The target was an NAD-dependent epimerase/dehydratase family protein from Salicibibacter halophilus. Its binding site was made up of several helices and the loops beside them, drawn from both the early and late parts of the chain. All structures and outcomes described here were predicted by a model, and none was measured in an experiment.

Target sequence: MNGLKEMTGSSLTQMRVLVIGAGGAARAVSTVLARHGVEQLAITNRTTARAAELKENLARYINVDVLDKPSARRLLSSFDLVINTTSLGMNEADALPMDIEDMKRDVYLSDLIYNPLQTRWLEIGQPKAKAIQNGLSMFIEQAALAYEIWTEKRADRVFMSRMIREEMEQNETKQ

Starting design, a 63-residue minibinder: DEDLEFFLRKLEDYRRKVIRHVENSDDEEDDLRMILKAMRDLRDLARELGNDEVMFYFYYFLL

Here is the predicted structure of the unmutated complex.
């Protein structure tokens, strides 16, 4: 997860992290964070049973705090990094993955969604956050690594990023 | 896992298509567009399958 380290300056071991979601993407992100050794890892999900399964899977690396949404909301000011791993925000009519009004100042927000480039969740959080990150950087890195492994050629990540951003901006500004 | 096996077969199909395209192309921009499309299609497939193991593999192991 080089994108998170770039956003936070590689200080993840001192971060208190809240992951929203409990599916396969949440499992991947949470596993990386647990193996890296963050200060705190918490997971909130609509159904606590799936979050509890993640906690058991990760127990050998880190104690995971499983929080229902009211508890996650009450503790929100204690987290340094909040990550949305759900698909909520891909469609305009989607509910927010979580209300983040009570987050602390200078929080880092990461959303795995990259279409749209800025979800409503990120838009709401941006004025208070130290940095926001959409899922594009992670997607670009995955594609670049696959290209380099498959073809043994260097992938121009700057060009790849520009190409996707231009395509998405054209779709969003269709007037 | 049948969904995971299906996903992995599609992944290999895309891998071969990308390699073949790059071997026959002098257009680096088009080559990079091909890999981006392939990865987008694979992400869409993982979501369409609705299988947590496939999604886990896509984000964790597909490097």
């Amino acid at each position: 997860m080089n994108g998170l380290k770039e956003m936070t300056g590689s200080s993840l071991t001192q971060m208190r992290v809240l992951v929203i979601g409990a599916g396969g993407a949440a499992r991947a992100v949470s596993t990386v964070l647990a193996r890296h050794g963050v200060e705190q890892l918490a997971i909130t999900n609509r159904t606590t049973a799936r979050a509890a399964e993640l906690k058991e899977n990760l127990a050998r690396y880190i104690n995971v705090d499983v929080l229902d949404k009211p508890s996650a909301r009450r503790l929100l000011s204690s987290f340094d990094l909040v990550i949305n791993t759900t698909s909520l925000g891909m469609n305009e009519a989607d509910a927010l993955p979580m209300d983040i009004e009570d987050m602390k100042r200078d929080v880092y927000l990461s959303d795995l969604i990259y279409n749209p480039l800025q979800t409503r969740w990120l838009e709401i959080g941006q004025p208070k956050a130290k940095a926001i990150q959409n899922g594009l950087s992670m997607f670009i890195e995955q594609a670049a690594l696959a290209y380099e492994i498959w073809t043994e050629k260097r992938a121009d990540r700057v060009f790849m990023s520009r190409m996707i951003r231009e395509e998405m901006e054209q779709n969003e500004t269709k007037q | 896992d049948e969904d995971l096996e299906f996903f992995l077969r599609k992944l290999e199909d895309y891998r071969r298509k990308v390699i073949r395209h790059v071997e026959n192309s002098d257009d680096e921009e088009d080559d990079l567009r091909m890999i981006l499309k392939a990865m987008r299609d694979l992400r869409d497939l993982a979501r369409e399958l609705g299988n947590d193991e496939v999604m886990f593999y896509f984000y964790y192991f597909l490097l």

In the starting complex, helix 1 of the binder lay against target W150. Helix 2 ran across a largely hydrophobic surface that included target F139, A143, Y147, F159, M160 and M163. Helix 3 covered the target from G23 to R35 and ended in a short tail near target Q142. All mutations were made in the binder, and each variant was built on the best design so far and compared with it.

The first variant carried L to I at position 32, F to Y at position 58, L to Y at position 62 and L to E at position 63. No clear effect on affinity was expected, and the starting design was kept. In helix 2, I32 exchanged a contact with target A155 for one with M163, while binder Y58 retained the backbone hydrogen bond to target Q142. In the tail, Y62 spread over target L145, A146, I149 and W150, forming a hydrogen bond to W150, and E63 moved to target V32. These added contacts brought no net gain.

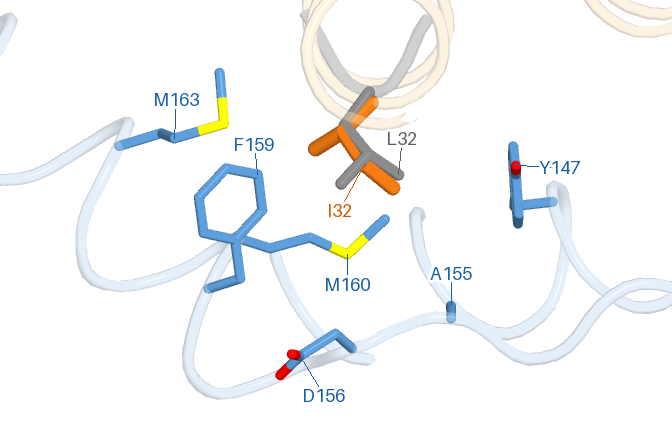
L to I at position 32, with the old side chain in gray, the new one in orange, and target residues including Y147, A155, F159, M160 and M163 in blue. Each close-up shows one of several predicted models, with close polar atoms joined by dashes; the discussion ignores those that don't recur across predictions.

The next mutations, both in helix 2, were D to N at position 31 and R to Q at position 40. Predicted binding improved, and this became the best design so far. Binder N31 lay against target Y147 as the aspartate had, and binder V22 now reached the same ring. Position 40 gave up a salt bridge with target E167 and settled against target F139. Neutral amides may have suited these aromatic surroundings better than charges, although neither mutation was tested alone.

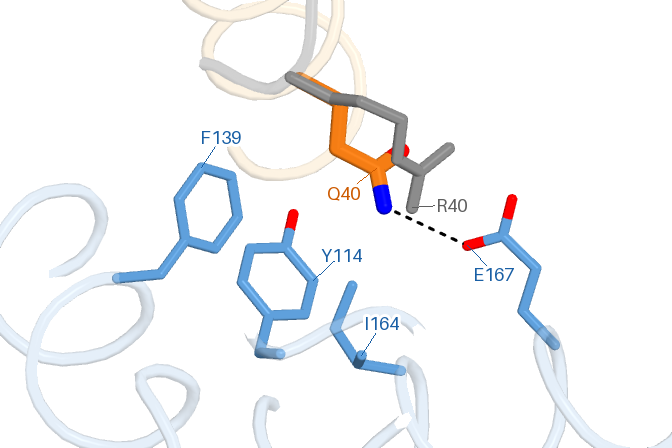
R to Q at position 40, with target Y114, F139, I164 and E167.

After R to N at position 15, E to R at position 29, L to V at position 36 and M to I at position 55, modelled binding was weaker. Binder N15 and R29 stayed on target W150 and F159, respectively, and I55 added target A25 to its contact with G24. Binder V36 still met target M160, M163 and I164, but neighbouring binder I35 lost target A143. The shorter valine may have filled this hydrophobic patch less well, though any of the four mutations could have contributed.

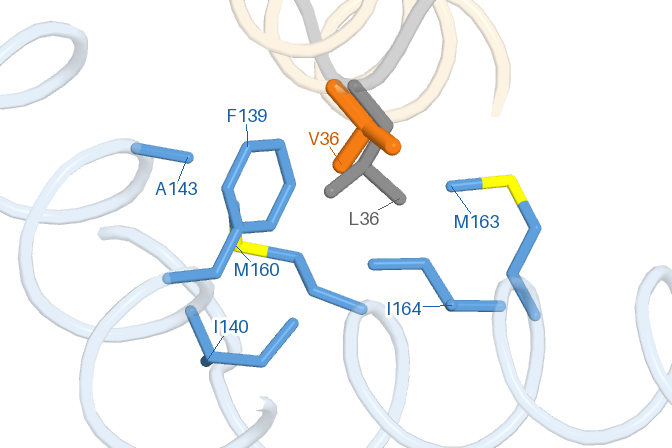
L to V at position 36, with target F139, I140, A143, M160, M163 and I164.

With S to L at position 25 and I to V at position 35, the binder was predicted to hold the target less avidly. Binder L25, at a loop position previously clear of the target, only grazed target K153. In helix 2, V35 kept target Y147 and W150 but no longer reached A143. Reduced hydrophobic bulk was one plausible cause, and the loss of a loop-friendly serine was another.

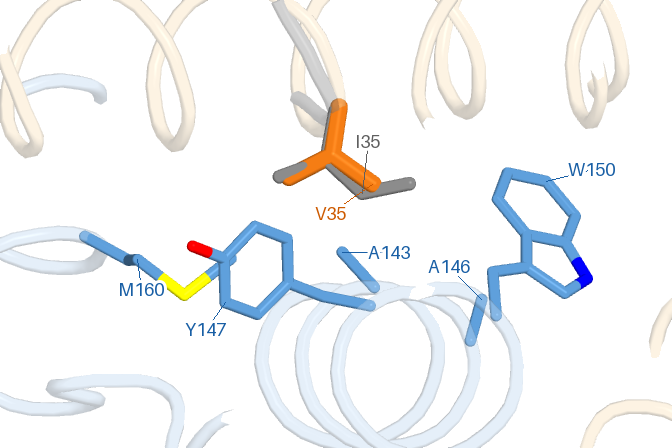
I to V at position 35, with target A143, A146, Y147, W150 and M160.

The expected effect on affinity of I to V at position 19 was negligible, and the mutation was not kept. Both side chains rested on target W150 from helix 1, which suggested that the extra methyl group of isoleucine mattered little there.

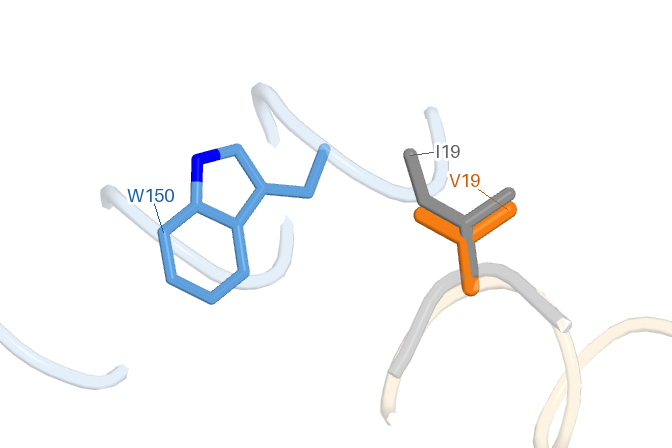
I to V at position 19, with target W150.

Another variant combined R to Y at position 33, Q to F at position 40, F to W at position 56 and Y to W at position 59, and computed binding worsened greatly. Binder Y33 stayed on target M163, and F40 added target Y114 and I164 to F139. In helix 3, W56 kept target G24, R27 and A28, and W59 kept target A25, while binder D52 slipped off target G23. The contacts did not explain so large a decline, although two tryptophans may have been too bulky so close to the target backbone.

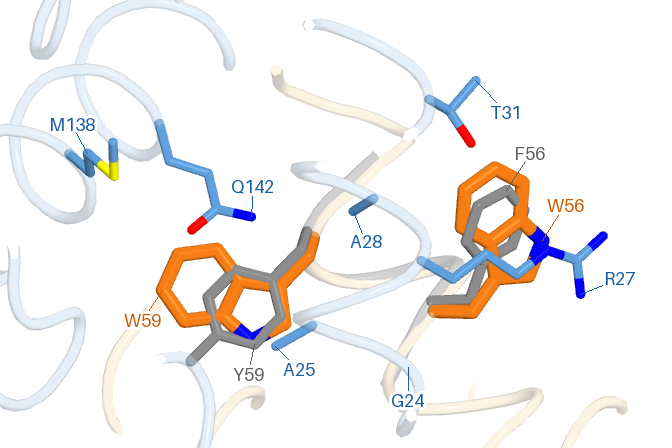
F to W at position 56 and Y to W at position 59, with target G24, A25, R27, A28, T31, M138 and Q142.

Predicted binding after E to P at position 53 and L to R at position 62 was weaker. Binder E53 had brushed target R27 and L62 had lain against target Q142, but neither replacement held a lasting contact. Binder D52 lost target G23 and its salt bridge with target R50, binder F56 lost target G24, and binder V54 and Y57 entered the interface. This suggested that helix 3 had shifted, perhaps because proline constrained the backbone near its start.

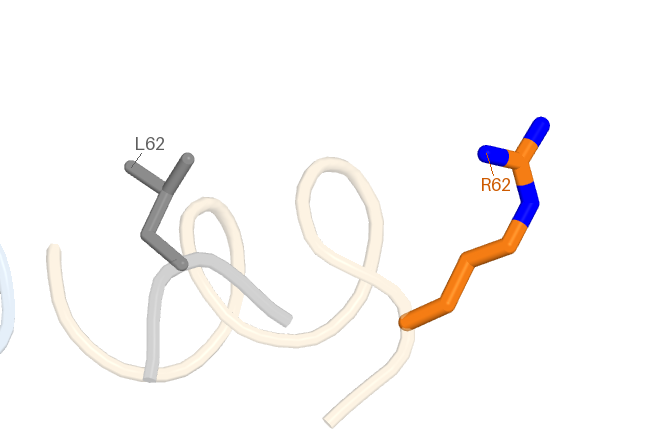
L to R at position 62, with the old binder superimposed on the new pose and no target residue near enough to draw.

With R to L at position 33 and L to F at position 63, the binder was expected to bind much as before, and neither was retained. Binder L33 added target F159 to M163, but binder L36 lost M163. In the tail, L63 had rested on target M138 and Q142, whereas F63 only skimmed Q142 and L145, so the larger ring found no snug seat.

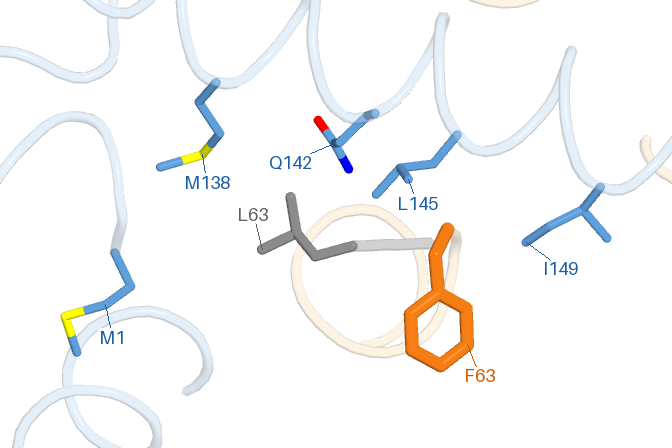
L to F at position 63, with target M1, M138, Q142, L145 and I149.

For M to F at position 39, no appreciable effect on affinity was predicted, and methionine stayed. The ring preserved the helix 2 contacts with target F139, Q142 and A143 and extended to A146 and W150. The site apparently had room for a larger hydrophobic residue without rewarding it.

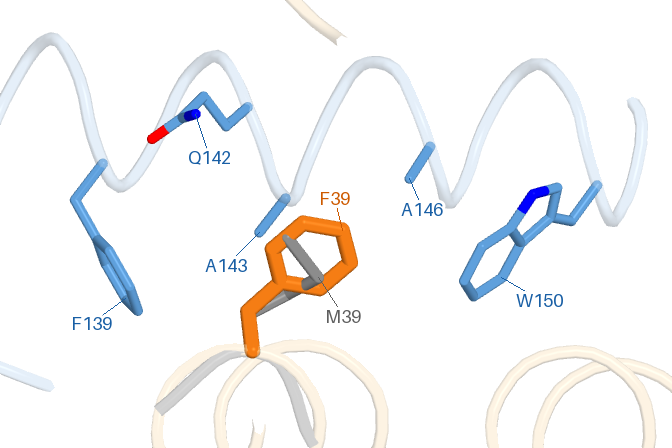
M to F at position 39, with target F139, Q142, A143, A146 and W150.

When R to K at position 15 was paired with L to Q at position 32, modelled binding held, leaving the best design so far unchanged. Binder K15 lay on target W150 as arginine had. Binder Q32 kept the leucine's contacts with target Y147, A155, D156, F159 and M160 and formed a hydrogen bond to the D156 backbone, which may have offset the cost of burying a polar group. Binder I35 lost target A143 with no evident penalty.

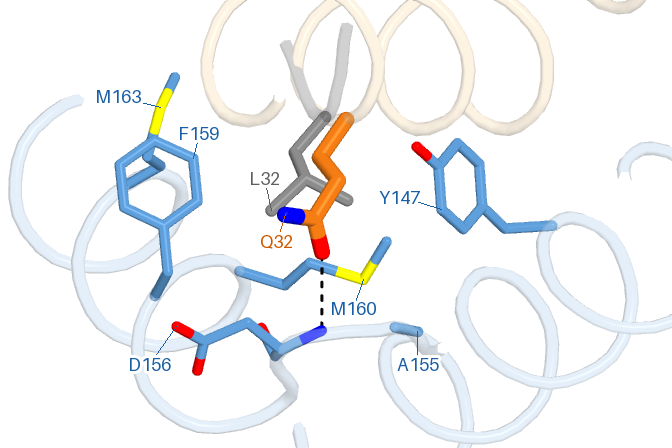
L to Q at position 32, with target Y147, A155, D156, F159, M160 and M163.

After V to L at position 22, L to K at position 32, I to Y at position 35 and F to E at position 56, computed binding was far weaker. The binder could not be placed reliably, so its new contacts were unknown. Binder V22, L32 and I35 had all converged on target Y147, and F56 had covered target G24, R27 and A28. Added bulk and charge probably disrupted this packing, but no single mutation could be blamed.

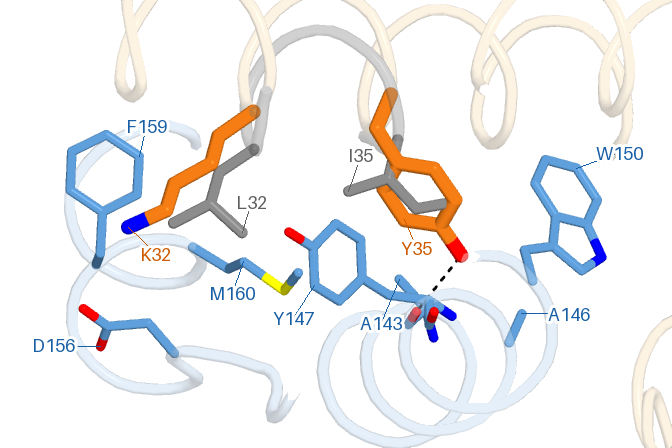
I to Y at position 35 and L to K at position 32, with target residues including A143, Y147, W150, F159 and M160.

With L to P at position 63, the binder was predicted to bind far more avidly, and this became the best design so far. The terminal residue moved from target M138 and Q142 onto L145, A146 and I149, while binder L62 stopped packing against target Q142. The compact, rigid ring may have both fitted this hydrophobic patch and steadied the tail, as glutamate and phenylalanine apparently had not. Coverage alone seemed insufficient, since the variant with binder Y62 had reached the same patch without benefit.

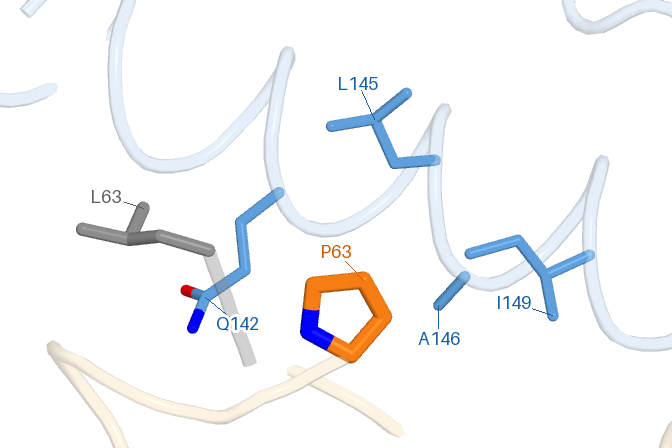
L to P at position 63, with the old binder superimposed on the new pose beside target Q142, L145, A146 and I149.

The predicted effect on affinity of L to V at position 11, I to L at position 19, E to D at position 28 and E to L at position 53 was detrimental. Helix 1 loosened its hold on target W150, which V11 scarcely reached and L19 left for target T151. Position 28 lost a glancing contact with target R154, and position 53 lost a salt bridge with target R27. Poorer coverage of the tryptophan was a plausible cause, though it was not isolated.

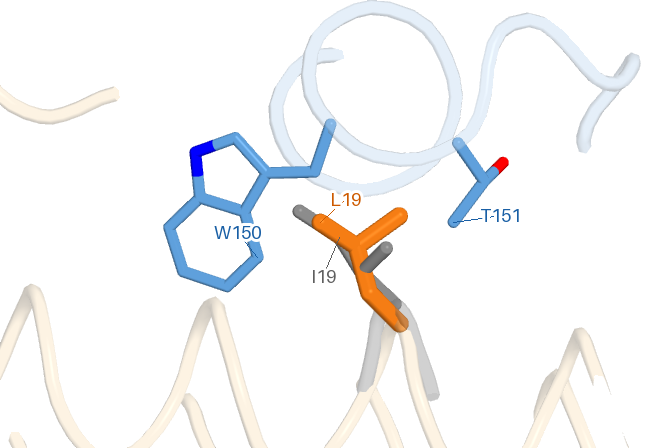
I to L at position 19, with target W150 and T151.

Next came D to S at position 1 and I to L at position 35. Predicted binding held steady, and the variant was set aside. Position 1 remained away from the target. Binder L35 reached target A143 as well as Y147 and W150, while the salt bridge between binder E53 and target R27 was lost. Leucine thus appeared to be an even exchange for isoleucine, which has the same size.

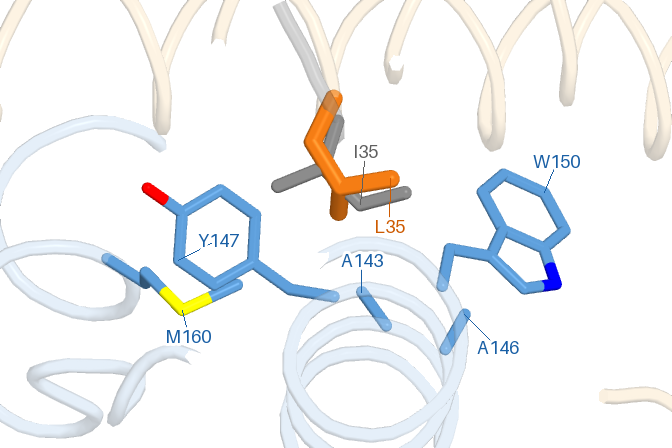
I to L at position 35, with target A143, A146, Y147, W150 and M160.

Modelled binding after L to K at position 36 and M to K at position 39 was far weaker, and no dependable complex emerged. In helix 2, binder L36 had sat on target M160, M163 and I164, and binder M39 on target F139, Q142 and A143. Burying positive charge on this largely nonpolar surface was the likely problem.

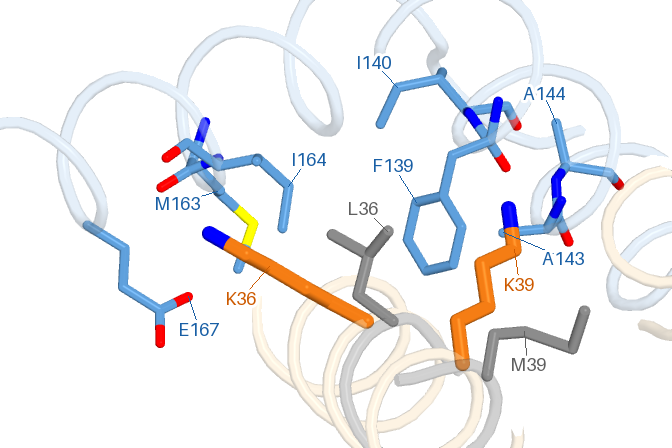
L to K at position 36 and M to K at position 39, superimposed on the earlier design's pose, with target residues including F139, A143, M163, I164 and E167.

With L to M at position 4, K to A at position 17, I to L at position 35 and M to E at position 55, the binder was expected to bind more avidly, and this became the best design so far. Binder M4 and A17 lay outside the interface, and L35 again reached target A143. Where binder M55 had simply rested on target G24, E55 contacted both G24 and A25 and formed hydrogen bonds to their backbone. These target residues begin a helix, where free backbone NH groups suit a carboxylate. Binder E55 was therefore the likeliest contributor, although M4 or A17 could have helped through the binder's own fold.

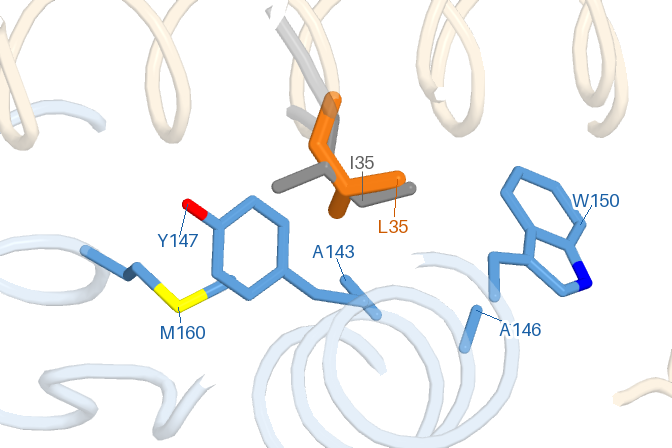
I to L at position 35, beside target A143, A146, Y147, W150 and M160.

For L to F at position 11, R to K at position 15, Q to Y at position 40 and F to D at position 56, the computed effect on affinity was strongly detrimental. Binder F11 and K15 stayed on target W150. Binder Y40 added target Y114 to F139, while binder R43 left F139 and traded its hydrogen bond to the target L112 backbone for one to Y114. Binder D56 bonded to the target G24 backbone and formed a salt bridge with R27, but lost A28. The new polar contacts may not have made up for the missing ring, or Y40 may have displaced binder R43.

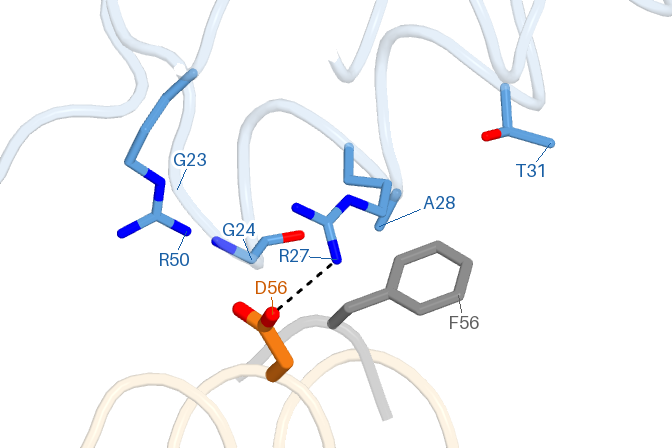
F to D at position 56, with target G23, G24, R27, A28, T31 and R50.

The best design overall differed from the start by M4, A17, N31, L35, Q40, E55 and P63. It was predicted to bind far better than the starting design, with a confidently modelled interface.

Final sequence: DEDMEFFLRKLEDYRRAVIRHVENSDDEEDNLRMLLKAMQDLRDLARELGNDEVEFYFYYFLP

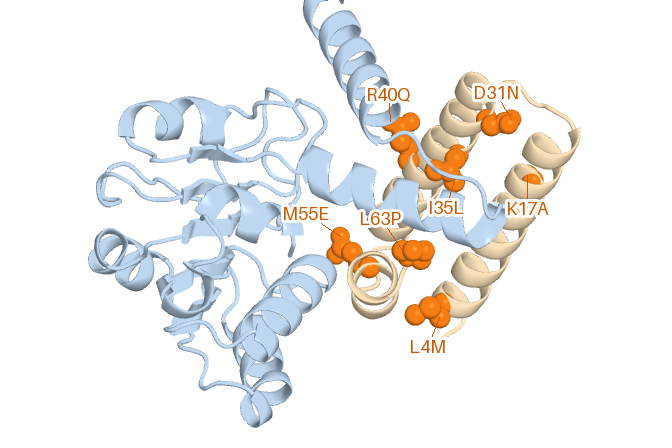
The whole final complex, with the target in pale blue, the binder in pale orange and the side chains that differ from the start as orange spheres.

Overall, the predictions favored a hydrophobic core with a few well-placed polar groups. Binder L11, R15, V18 and I19 covered target W150, with lysine tolerated at 15 and valine at 19. Binder L32, L35, L36 and M39 carried the helix 2 interface, where isoleucine or glutamine at 32, isoleucine at 35 and phenylalanine at 39 were also accepted. Neutral amides at 31 and 40 were favored as a pair. The preferred helix 3 offered glutamate at 55 to the backbone of target G24 and A25 and kept phenylalanine at 56. Proline at 63, against target L145, A146 and I149, gave the clearest single gain. On the evidence of combined mutations, the predictions disfavored lysine at 32, 36 or 39, valine at 35 or 36, aromatic residues at 35 or 40, proline at 53, and every tested replacement of binder F56.